Student: The target is a DUF1878 domain-containing protein from Priestia.

Its sequence is: MDEQLLKRLDLIEYRQELLFRNDNFSRFIFQNNITRQQEEEIKELLESLAERLENNVLISKNSYETKFYEICPQSKYLYHDAENIIKSLCEDGQYIEVFIALYGGDSLKHKDYIDKLIKNNAVI

The starting nanobody is: EVQLQASGGGLVQAGGSLRLSCAASRSIARLLSVGWYRQAPGKQRELVASILINGITNYPDSVKGRFAISRDNAENTVYLQMNSLKPEDTAVYYCNTRRNKNLEFWGQGTQVTVSS

Co-folded model of the target and the binder:
Amino acid sequence: MDEQLLKRLDLIEYRQELLFRNDNFSRFIFQNNITRQQEEEIKELLESLAERLENNVLISKNSYETKFYEICPQSKYLYHDAENIIKSLCEDGQYIEVFIALYGGDSLKHKDYIDKLIKNNAVI
Amino acid sequence: EVQLQASGGGLVQAGGSLRLSCAASRSIARLLSVGWYRQAPGKQRELVASILINGITNYPDSVKGRFAISRDNAENTVYLQMNSLKPEDTAVYYCNTRRNKNLEFWGQGTQVTVSS
């Protein structure tokens, strides 16, 4: 009972933190019922991809998406969540290089979005 | 933290060339932009050249066609090739990197002096 109550209080506190942050990533987390633990795992995954890029090691869209949906199985019913969560971070200027490496090379469908991201974040 | 070391400045006659180098202490592959700025005495610092992560380069009209920026990700180094130098190009040149709109790093300046 005390352990279950502590878990519920942590969840409530976490969702209050997300509302207070009110950035694009926190809104995505809140709207998709992503837990604190899942957020931590997603950020660890993204940071590991960024480190691979820094070390000139290739990264793969298919590998990323597979790992993302293992972390967040609830998201497989909401199409494009693996792509959209990185976009929410990119809107705040984070992980843009990761998004380009994962989604920029397969086709030109993201070209205009990527060009806009770079322009908005490389100037000022 | 990215530490930047600019070098390659010096004294050169008008019409001459110089190549500036900026060595980074960490990988530059993740940076949204890398670039060079200059500041002459009594003037505001101005952009001289930039290269974005997607390869697009930018130059002000005052140096376009004479200056060329390049990057070597394997050596973590950014270069500025300066040709057809003019006395007006005399300034302290600074390299700059930007990871995102809120995070940028500056190098120490290197003096370029162009004599007539």
């Amino acid at each position: 009972m005390d352990e279950q109550l502590l878990k519920r209080l942590d969840l409530i506190e976490y969702r209050q933190e997300l509302l207070f942050r009110n950035d694009n990533f926190s809104r995505f987390i809140f709207q998709n019922n992503i837990t604190r633990q899942q957020e931590e795992e997603i950020k660890e995954l993204l940071e590991s991809l960024a480190e691979r890029l820094e070390n000139n090691v290739l990264i793969s869209k298919n590998s990323y998406e597979t790992k993302f949906y293992e972390i967040c199985p609830q998201s497989k019913y909401l199409y494009h969540d693996a792509e959209n969560i990185i976009k929410s971070l990119c809107e705040d200027g984070q992980y843009i290089e990761v998004f380009i490496a994962l989604y920029g090379g397969d086709s030109l469908k993201h070209k205009d979005y990527i060009d806009k991201l770079i322009k908005n974040n490389a100037v000022i | 933290e990215v530490q930047l070391q600019a070098s390659g400045g010096g004294l050169v006659q008008a019409g001459g060339s110089l190549r500036l180098s900026c060595a980074a202490s960490r990988s530059i592959a993740r940076l949204l932009s890398v670039g060079w700025y200059r500041q002459a005495p009594g003037k505001q610092r101005e952009l001289v050249a930039s290269i974005l992560i997607n390869g697009i380069t930018n130059y002000p009209d005052s140096v376009k066609g004479r200056f060329a920026i390049s990057r070597d990700n394997a050596e973590n180094t950014v270069y500025l090739q300066m040709n057809s130098l003019k006395p007006e190009d005399t300034a302290v040149y600074y390299c700059n990197t930007r990871r995102n709109k809120n995070l940028e790093f500056w190098g120490q300046g290197t003096q370029v002096t162009v004599s007539s």

Tutor: Every structure and every change in binding here is predicted, not measured.

Student: Numbering sequentially along each chain, the binder's L52, in CDR2, rests against the target's I118. In which direction does L52S push binding?

Tutor: Nowhere; predicted binding stays about level, so the starting design remains our template. Serine only grazes I118, which suggests that leucine's bulk contributes little here.

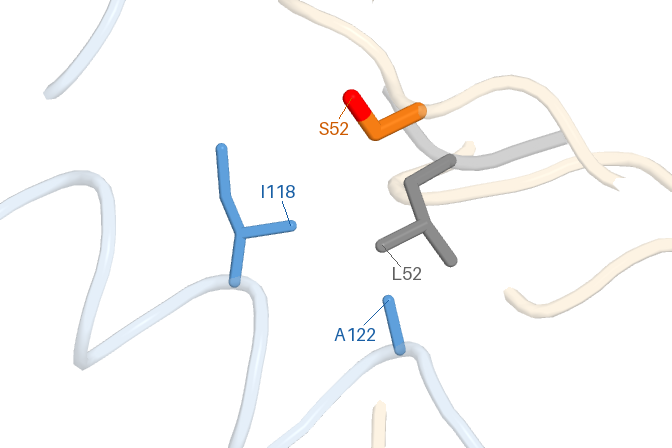
L52S beside target I118 and A122, with the old side chain gray, the new one orange and target residues blue. These views use one predicted model apiece and draw its polar contacts as dashes; the text goes by what most predictions agree on, which may be fewer bonds.

Student: K101, in the binder's CDR3, lies against target N121, and their backbones share a hydrogen bond. Judge the K101R mutant: does binding drop?

Tutor: No, it is predicted to climb, and K101R enters the template. Arginine hydrogen-bonds to the target's N121 and D92 backbone while nestling against G93, N121 and I124. Its broad guanidinium group has several hydrogen-bond donors, probably letting it link parts of the site that lysine does not.

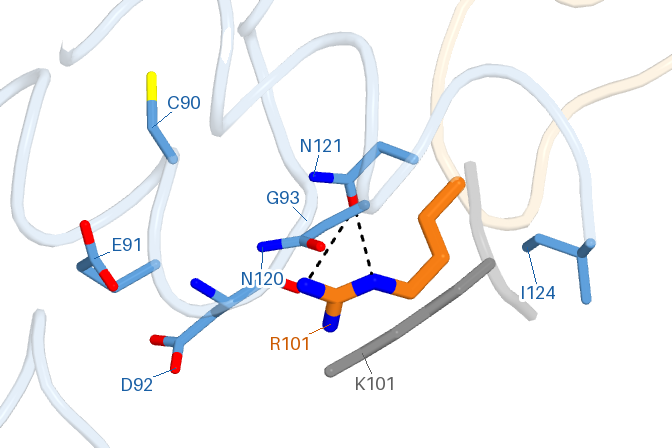
K101R with target D92, G93, N121 and I124.

Student: Alongside that arginine's contacts, the binder's S27, in CDR1, touches target E54 and N56 and bonds backbone to backbone with E54. Is complex formation favoured or disfavoured by S27T+R101Y?

Tutor: Strongly disfavoured in the prediction, so the template stands. No reliable binding arrangement emerges, leaving no new contacts to interpret. Losing arginine's hydrogen bonds could matter, as could threonine's extra methyl group, but this pair cannot separate the two.

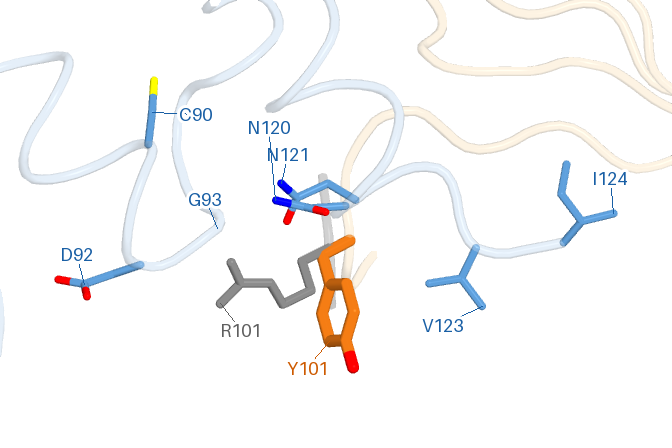
R101Y with target D92, G93, N121 and I124.

Student: The binder's S33, in CDR1, hydrogen-bonds to the backbone of target A122, and R99, in CDR3, forms salt bridges with target E54 and E97. Which way does S33I+R99I push binding?

Tutor: Downward, by the prediction, and neither mutation is kept. I33 leans on the target's A122 and I124, while I99 only brushes its N121. Isoleucine's side chain can supply neither the hydrogen bond nor the salt bridges, so either loss might be responsible.

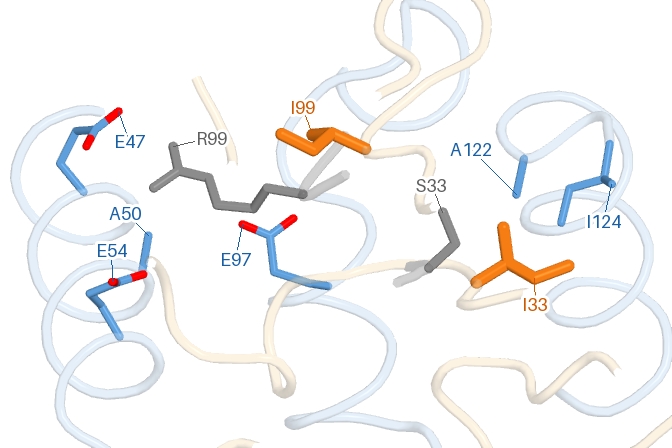
S33I+R99I with target E54, E97, A122 and I124.

Student: The template's R101 reaches target D92, G93, N121 and I124. Does binding drop with R101S?

Tutor: Yes, predicted binding drops sharply, and arginine stays. Serine retains only the contact with N121, apparently being too short to span this patch. A hydrogen bond appears between binder N54 and target D115, but does not compensate.

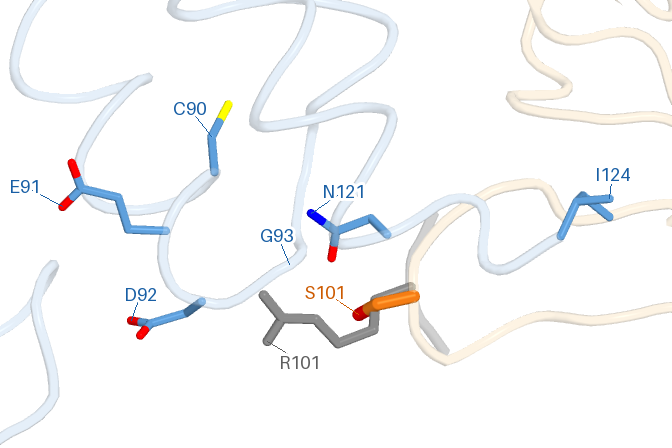
R101S with target D92, G93, N121 and I124.

Student: R26, in the binder's CDR1, makes salt bridges with E51 and E54 on the target. Does R26K favour or disfavour the complex?

Tutor: It is predicted to favour it, so R26K joins K101R in the template. Lysine keeps the positive charge, lying against E54 and pairing with it, while the bridge to E51 goes. The contacts alone do not explain the improvement.

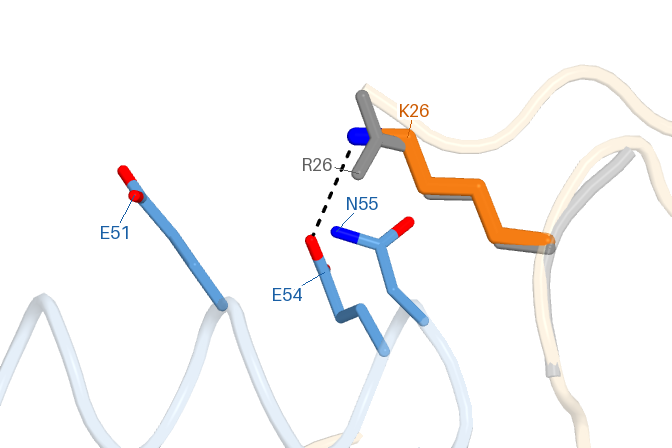
R26K with target E51, E54 and N55.

Student: The binder's N54, in CDR2, sits against target I118. In which direction does N54G move binding?

Tutor: Steeply downward in the model, so asparagine is retained. Glycine makes no consistent contact with the target, and binder N100 loses touch with target Q94. Removing the side chain probably gives up useful packing and may make the loop too flexible.

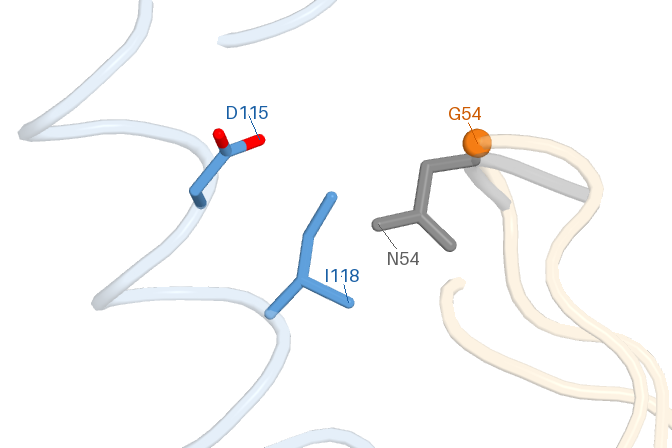
N54G with target D115 and I118.

Student: In this template, binder R101 hydrogen-bonds to the target's N121 and the backbones of its E91 and G93. Judge the reversal, R101K: does binding fall?

Tutor: Yes, computed binding falls a long way, and the template keeps R101. Lysine holds on to G93, backbone bond included, but lets go of E91 and N121. Since both residues are positive, arginine's shape and hydrogen bonding seem to matter beyond its charge.

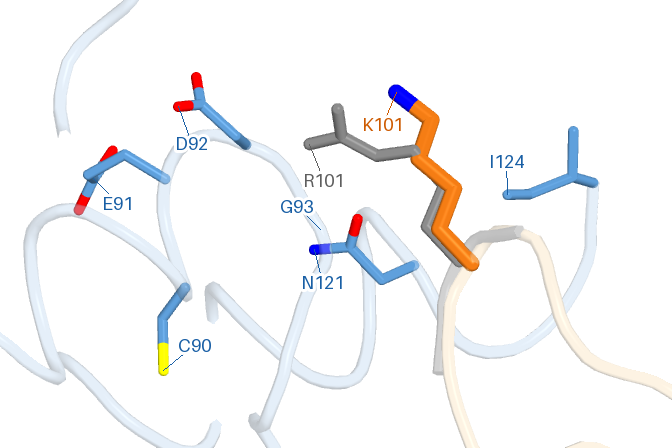
R101K with target E91, G93 and N121.

Student: Binder S27 rests on target E54, with a hydrogen bond between their backbones. Is complex formation favoured or disfavoured by S27G?

Tutor: Disfavoured, according to the prediction, so serine remains. Glycine preserves the backbone bond but loses the packing. Binder R30 gains a salt bridge to E54, while CDR3 gives up contacts with target E91, Q94 and E97. A looser CDR1 may be changing how the other loops sit.

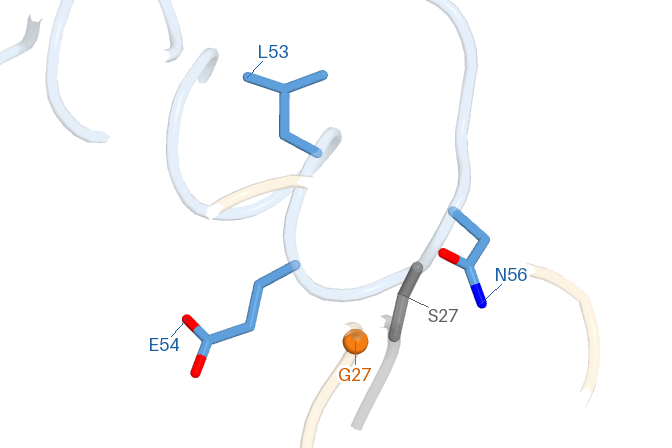
S27G with target L53, E54 and N56.

Student: Binder S33 touches target A122 and hydrogen-bonds to its backbone. Where does S33I alone send binding?

Tutor: Far downward in the prediction, and it is not adopted. Isoleucine meets the target's A122 and I124 but lacks the hydroxyl for that bond. The binder's K26 salt bridge and S27 backbone bond to target E54 also vanish. This position seems to need a small polar side chain more than extra hydrophobic surface.

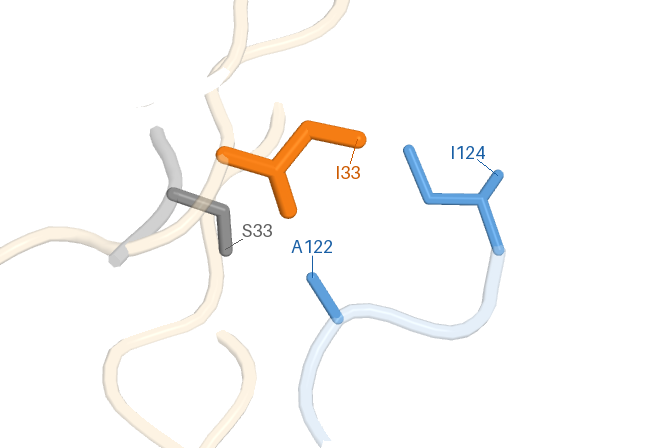
S33I with target A122 and I124.

Student: The binder's L31, in CDR1, has no lasting target contact, and its L52 lies against target I118. Does binding drop in the L31Y+L52T mutant?

Tutor: No, modelled binding rises, and both mutations enter the template. Y31 rests against target E54 and hydrogen-bonds to it, T52 still meets I118, and binder N54 gains a hydrogen bond to target D115. Tyrosine's reach and hydroxyl offer a plausible explanation, though this mutant alone cannot divide the credit.

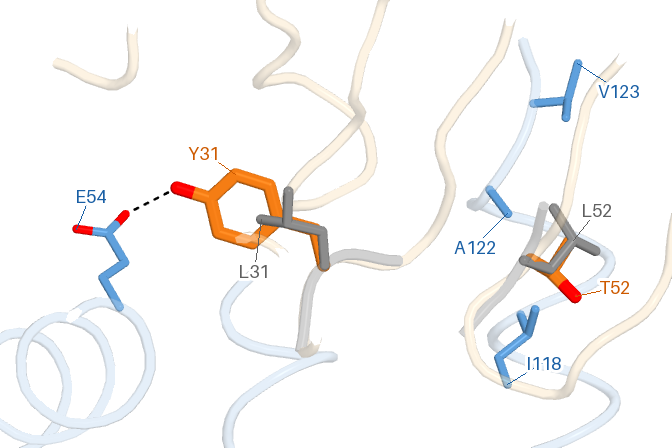
L31Y+L52T with target E54, I118, A122 and V123.

Student: Binder N54 now bonds to target D115 and touches I118, while N102, in CDR3, only skims target D92 and G93. Is the complex favoured or disfavoured by N54L+N102D?

Tutor: Heavily disfavoured in the model, leaving the template unchanged. L54 keeps the I118 contact without the hydrogen bond, D102 remains at the margin, and binder R98 parts from target I124. The cost could come from lost polarity at 54, a negative charge near the target's D92, or both.

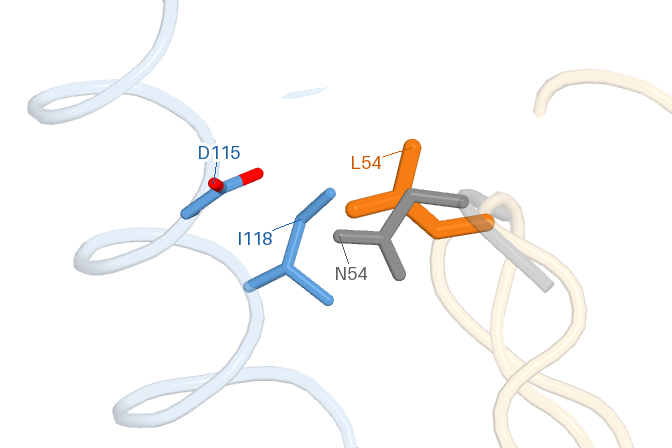
N54L with target D115 and I118.

Student: L32, in the binder's CDR1, is tucked among target I96, N121 and A122. In which direction does L32F push binding?

Tutor: Sharply downward, as predicted binding goes, so leucine stays. The mutant cannot be placed on the target with any certainty. Phenylalanine is still hydrophobic, but its rigid ring may be too large for the space.

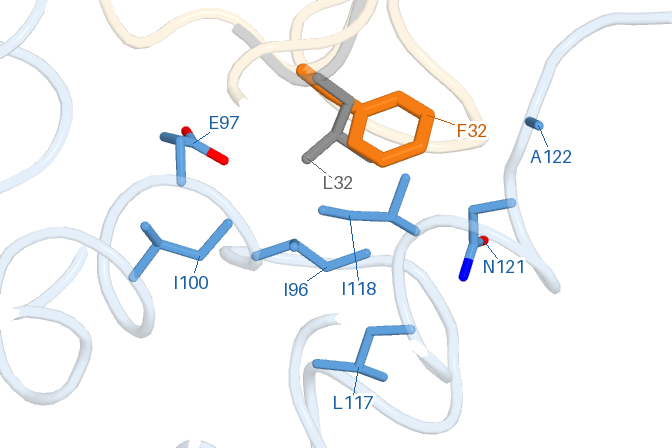
L32F with target I96, I100, N121 and A122.

Student: The binder's R30, also in CDR1, leans on target L53. Judge R30V: does binding drop?

Tutor: Yes, a large drop is predicted, and R30 is kept. Valine actually touches the target's E54 and E97 as well as L53, but binder R99 loses its salt bridge to target E47, and R101 its bond to the target's D92 backbone. Removing a positive charge beside this acidic surface may outweigh the added contact.

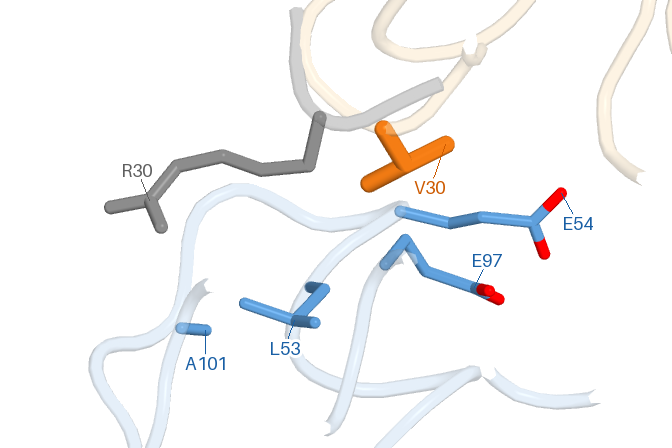
R30V with target L53, E54 and E97.

Student: Binder K26 forms a salt bridge with target E54, and binder Y31 hydrogen-bonds to the same glutamate. Does K26R+Y31F favour or disfavour the complex?

Tutor: It disfavours it in the prediction, so neither is carried forward. R26 maintains the salt bridge, whereas F31 no longer engages the target consistently. That hints at a role for tyrosine's hydroxyl, but arginine has already fared worse than lysine at 26, so both mutations may contribute.

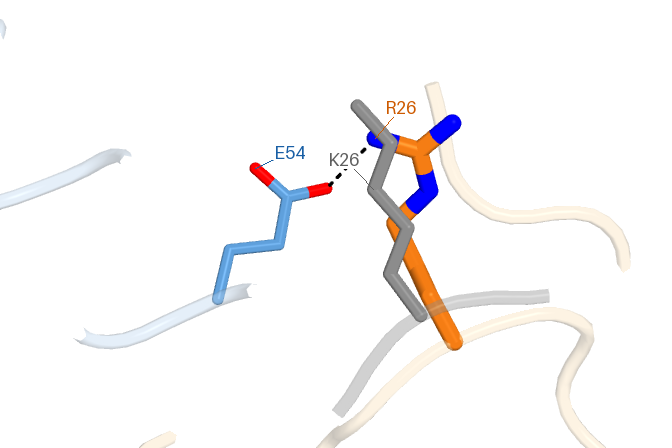
K26R with target E54.

Student: The template's T52 contacts target I118. Which way does T52L move binding?

Tutor: Neither way to speak of; computed binding stays put, and the template keeps threonine. Leucine also meets I118, although the bond from binder N54 to target D115 disappears. This suggests that L31Y supplies most of the gain from L31Y+L52T.

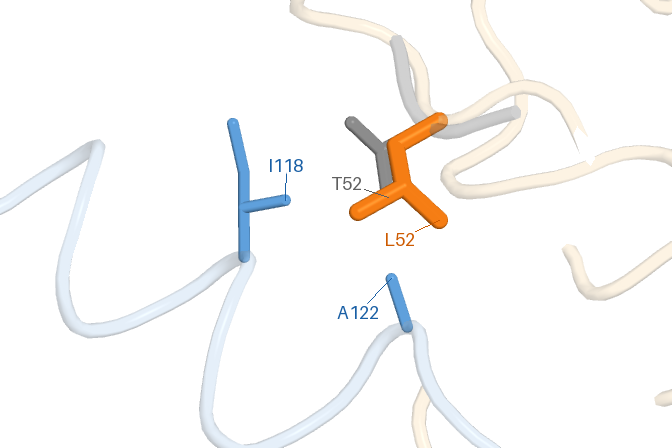
T52L with target I118 and A122.

Student: Binder L32 still sits among target I96, N121 and A122. Does binding fall with L32S?

Tutor: Yes, it is predicted to fall steeply, and L32 remains. No trustworthy model of the complex results. Small, polar serine probably cannot replace the hydrophobic surface that leucine buries there.

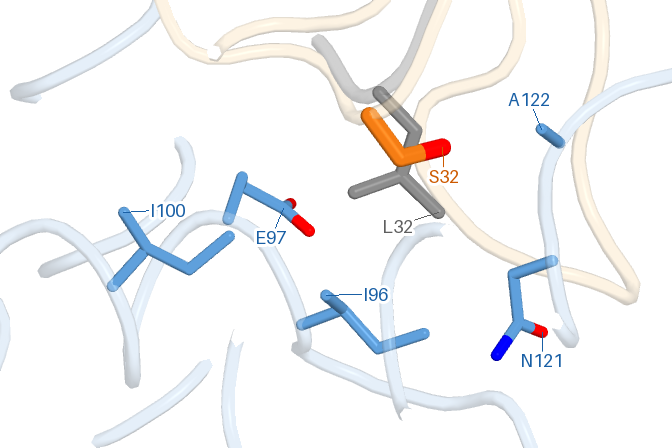
L32S with target I96, N121 and A122.

Student: Take that same leucine together with the binder's S50, in CDR2, which scarcely reaches target V123. Is complex formation favoured or disfavoured by L32V+S50E?

Tutor: Strongly disfavoured, the prediction says, so the template holds. Valine keeps leucine's partners and E50 just grazes target A122, but the nanobody shifts, losing the K26 salt bridge and S27 backbone bond to target E54. Its R30 instead pairs with target E47 and E54. Either the shorter side chain or the new charge could drive that shift.

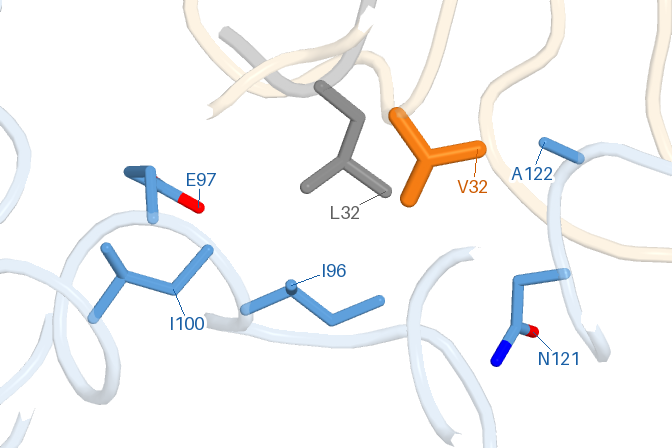
L32V with target I96, N121 and A122.

Student: The template's N54 hydrogen-bonds to target D115 and rests on I118. In which direction does N54D push binding?

Tutor: Nowhere much; predicted binding is about the same, and N54 stays. Aspartate keeps the I118 contact but trades the hydrogen bond for a like charge near D115. That this is tolerated suggests a compact polar side chain matters more here than that particular bond.

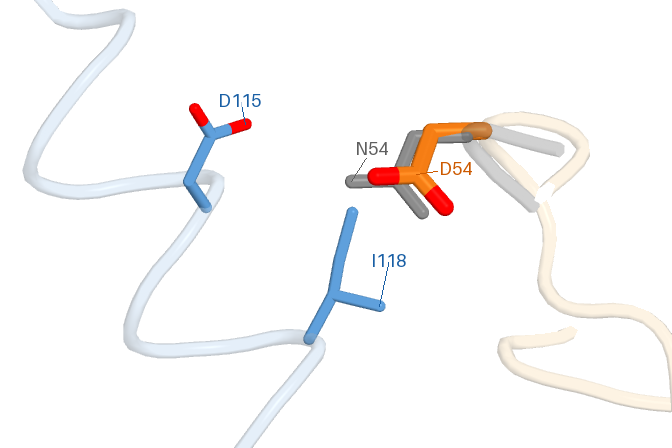
N54D with target D115 and I118.

Student: Which design comes out best overall?

Tutor: The one carrying R26K+L31Y+L52T+K101R. It is predicted to bind far better than the starting nanobody, and its interface is modelled with confidence.

Its sequence is: EVQLQASGGGLVQAGGSLRLSCAASKSIARYLSVGWYRQAPGKQRELVASITINGITNYPDSVKGRFAISRDNAENTVYLQMNSLKPEDTAVYYCNTRRNRNLEFWGQGTQVTVSS

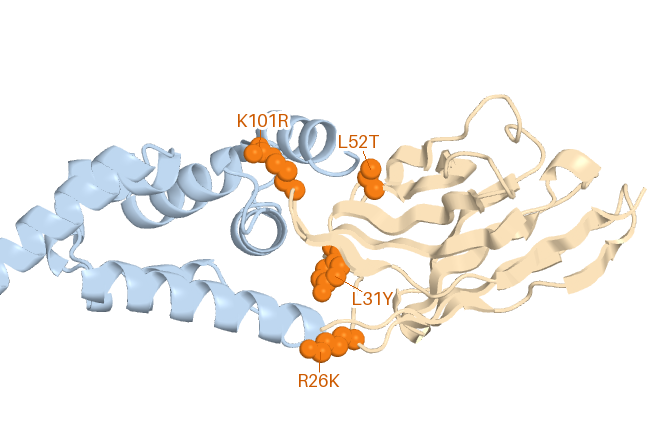
The whole final complex, with the target pale blue, the binder pale orange and the side chains that differ from the start as orange spheres.

Student: What does this target want from a binder?

Tutor: The predictions favour positive and polar side chains facing its acidic residues, along with closely fitted hydrophobic contact. In the binder's CDR1, that means lysine at 26, serine at 27 and tyrosine at 31 around target E54, with arginine at 30 beside target L53. Position 32 prefers leucine against the target's I96, N121 and A122, and 33 prefers serine, bonding to the A122 backbone.

In CDR2, binder I53 covers target I100 and I118, though no mutant tests it. Position 52 accepts leucine, serine or threonine, while 54 does best with asparagine or aspartate. In CDR3, arginine at 101 is strongly preferred, tying the target's E91 to G93 backbone to its N121. Binder R99 pairs with target E47 and E97, although its own contribution is never isolated.

The predictions argue against glycine at 27 or 54, an aromatic ring or a small polar residue at 32, branched hydrophobic residues at 30 or 33, and shorter side chains at 101, even one that keeps the charge.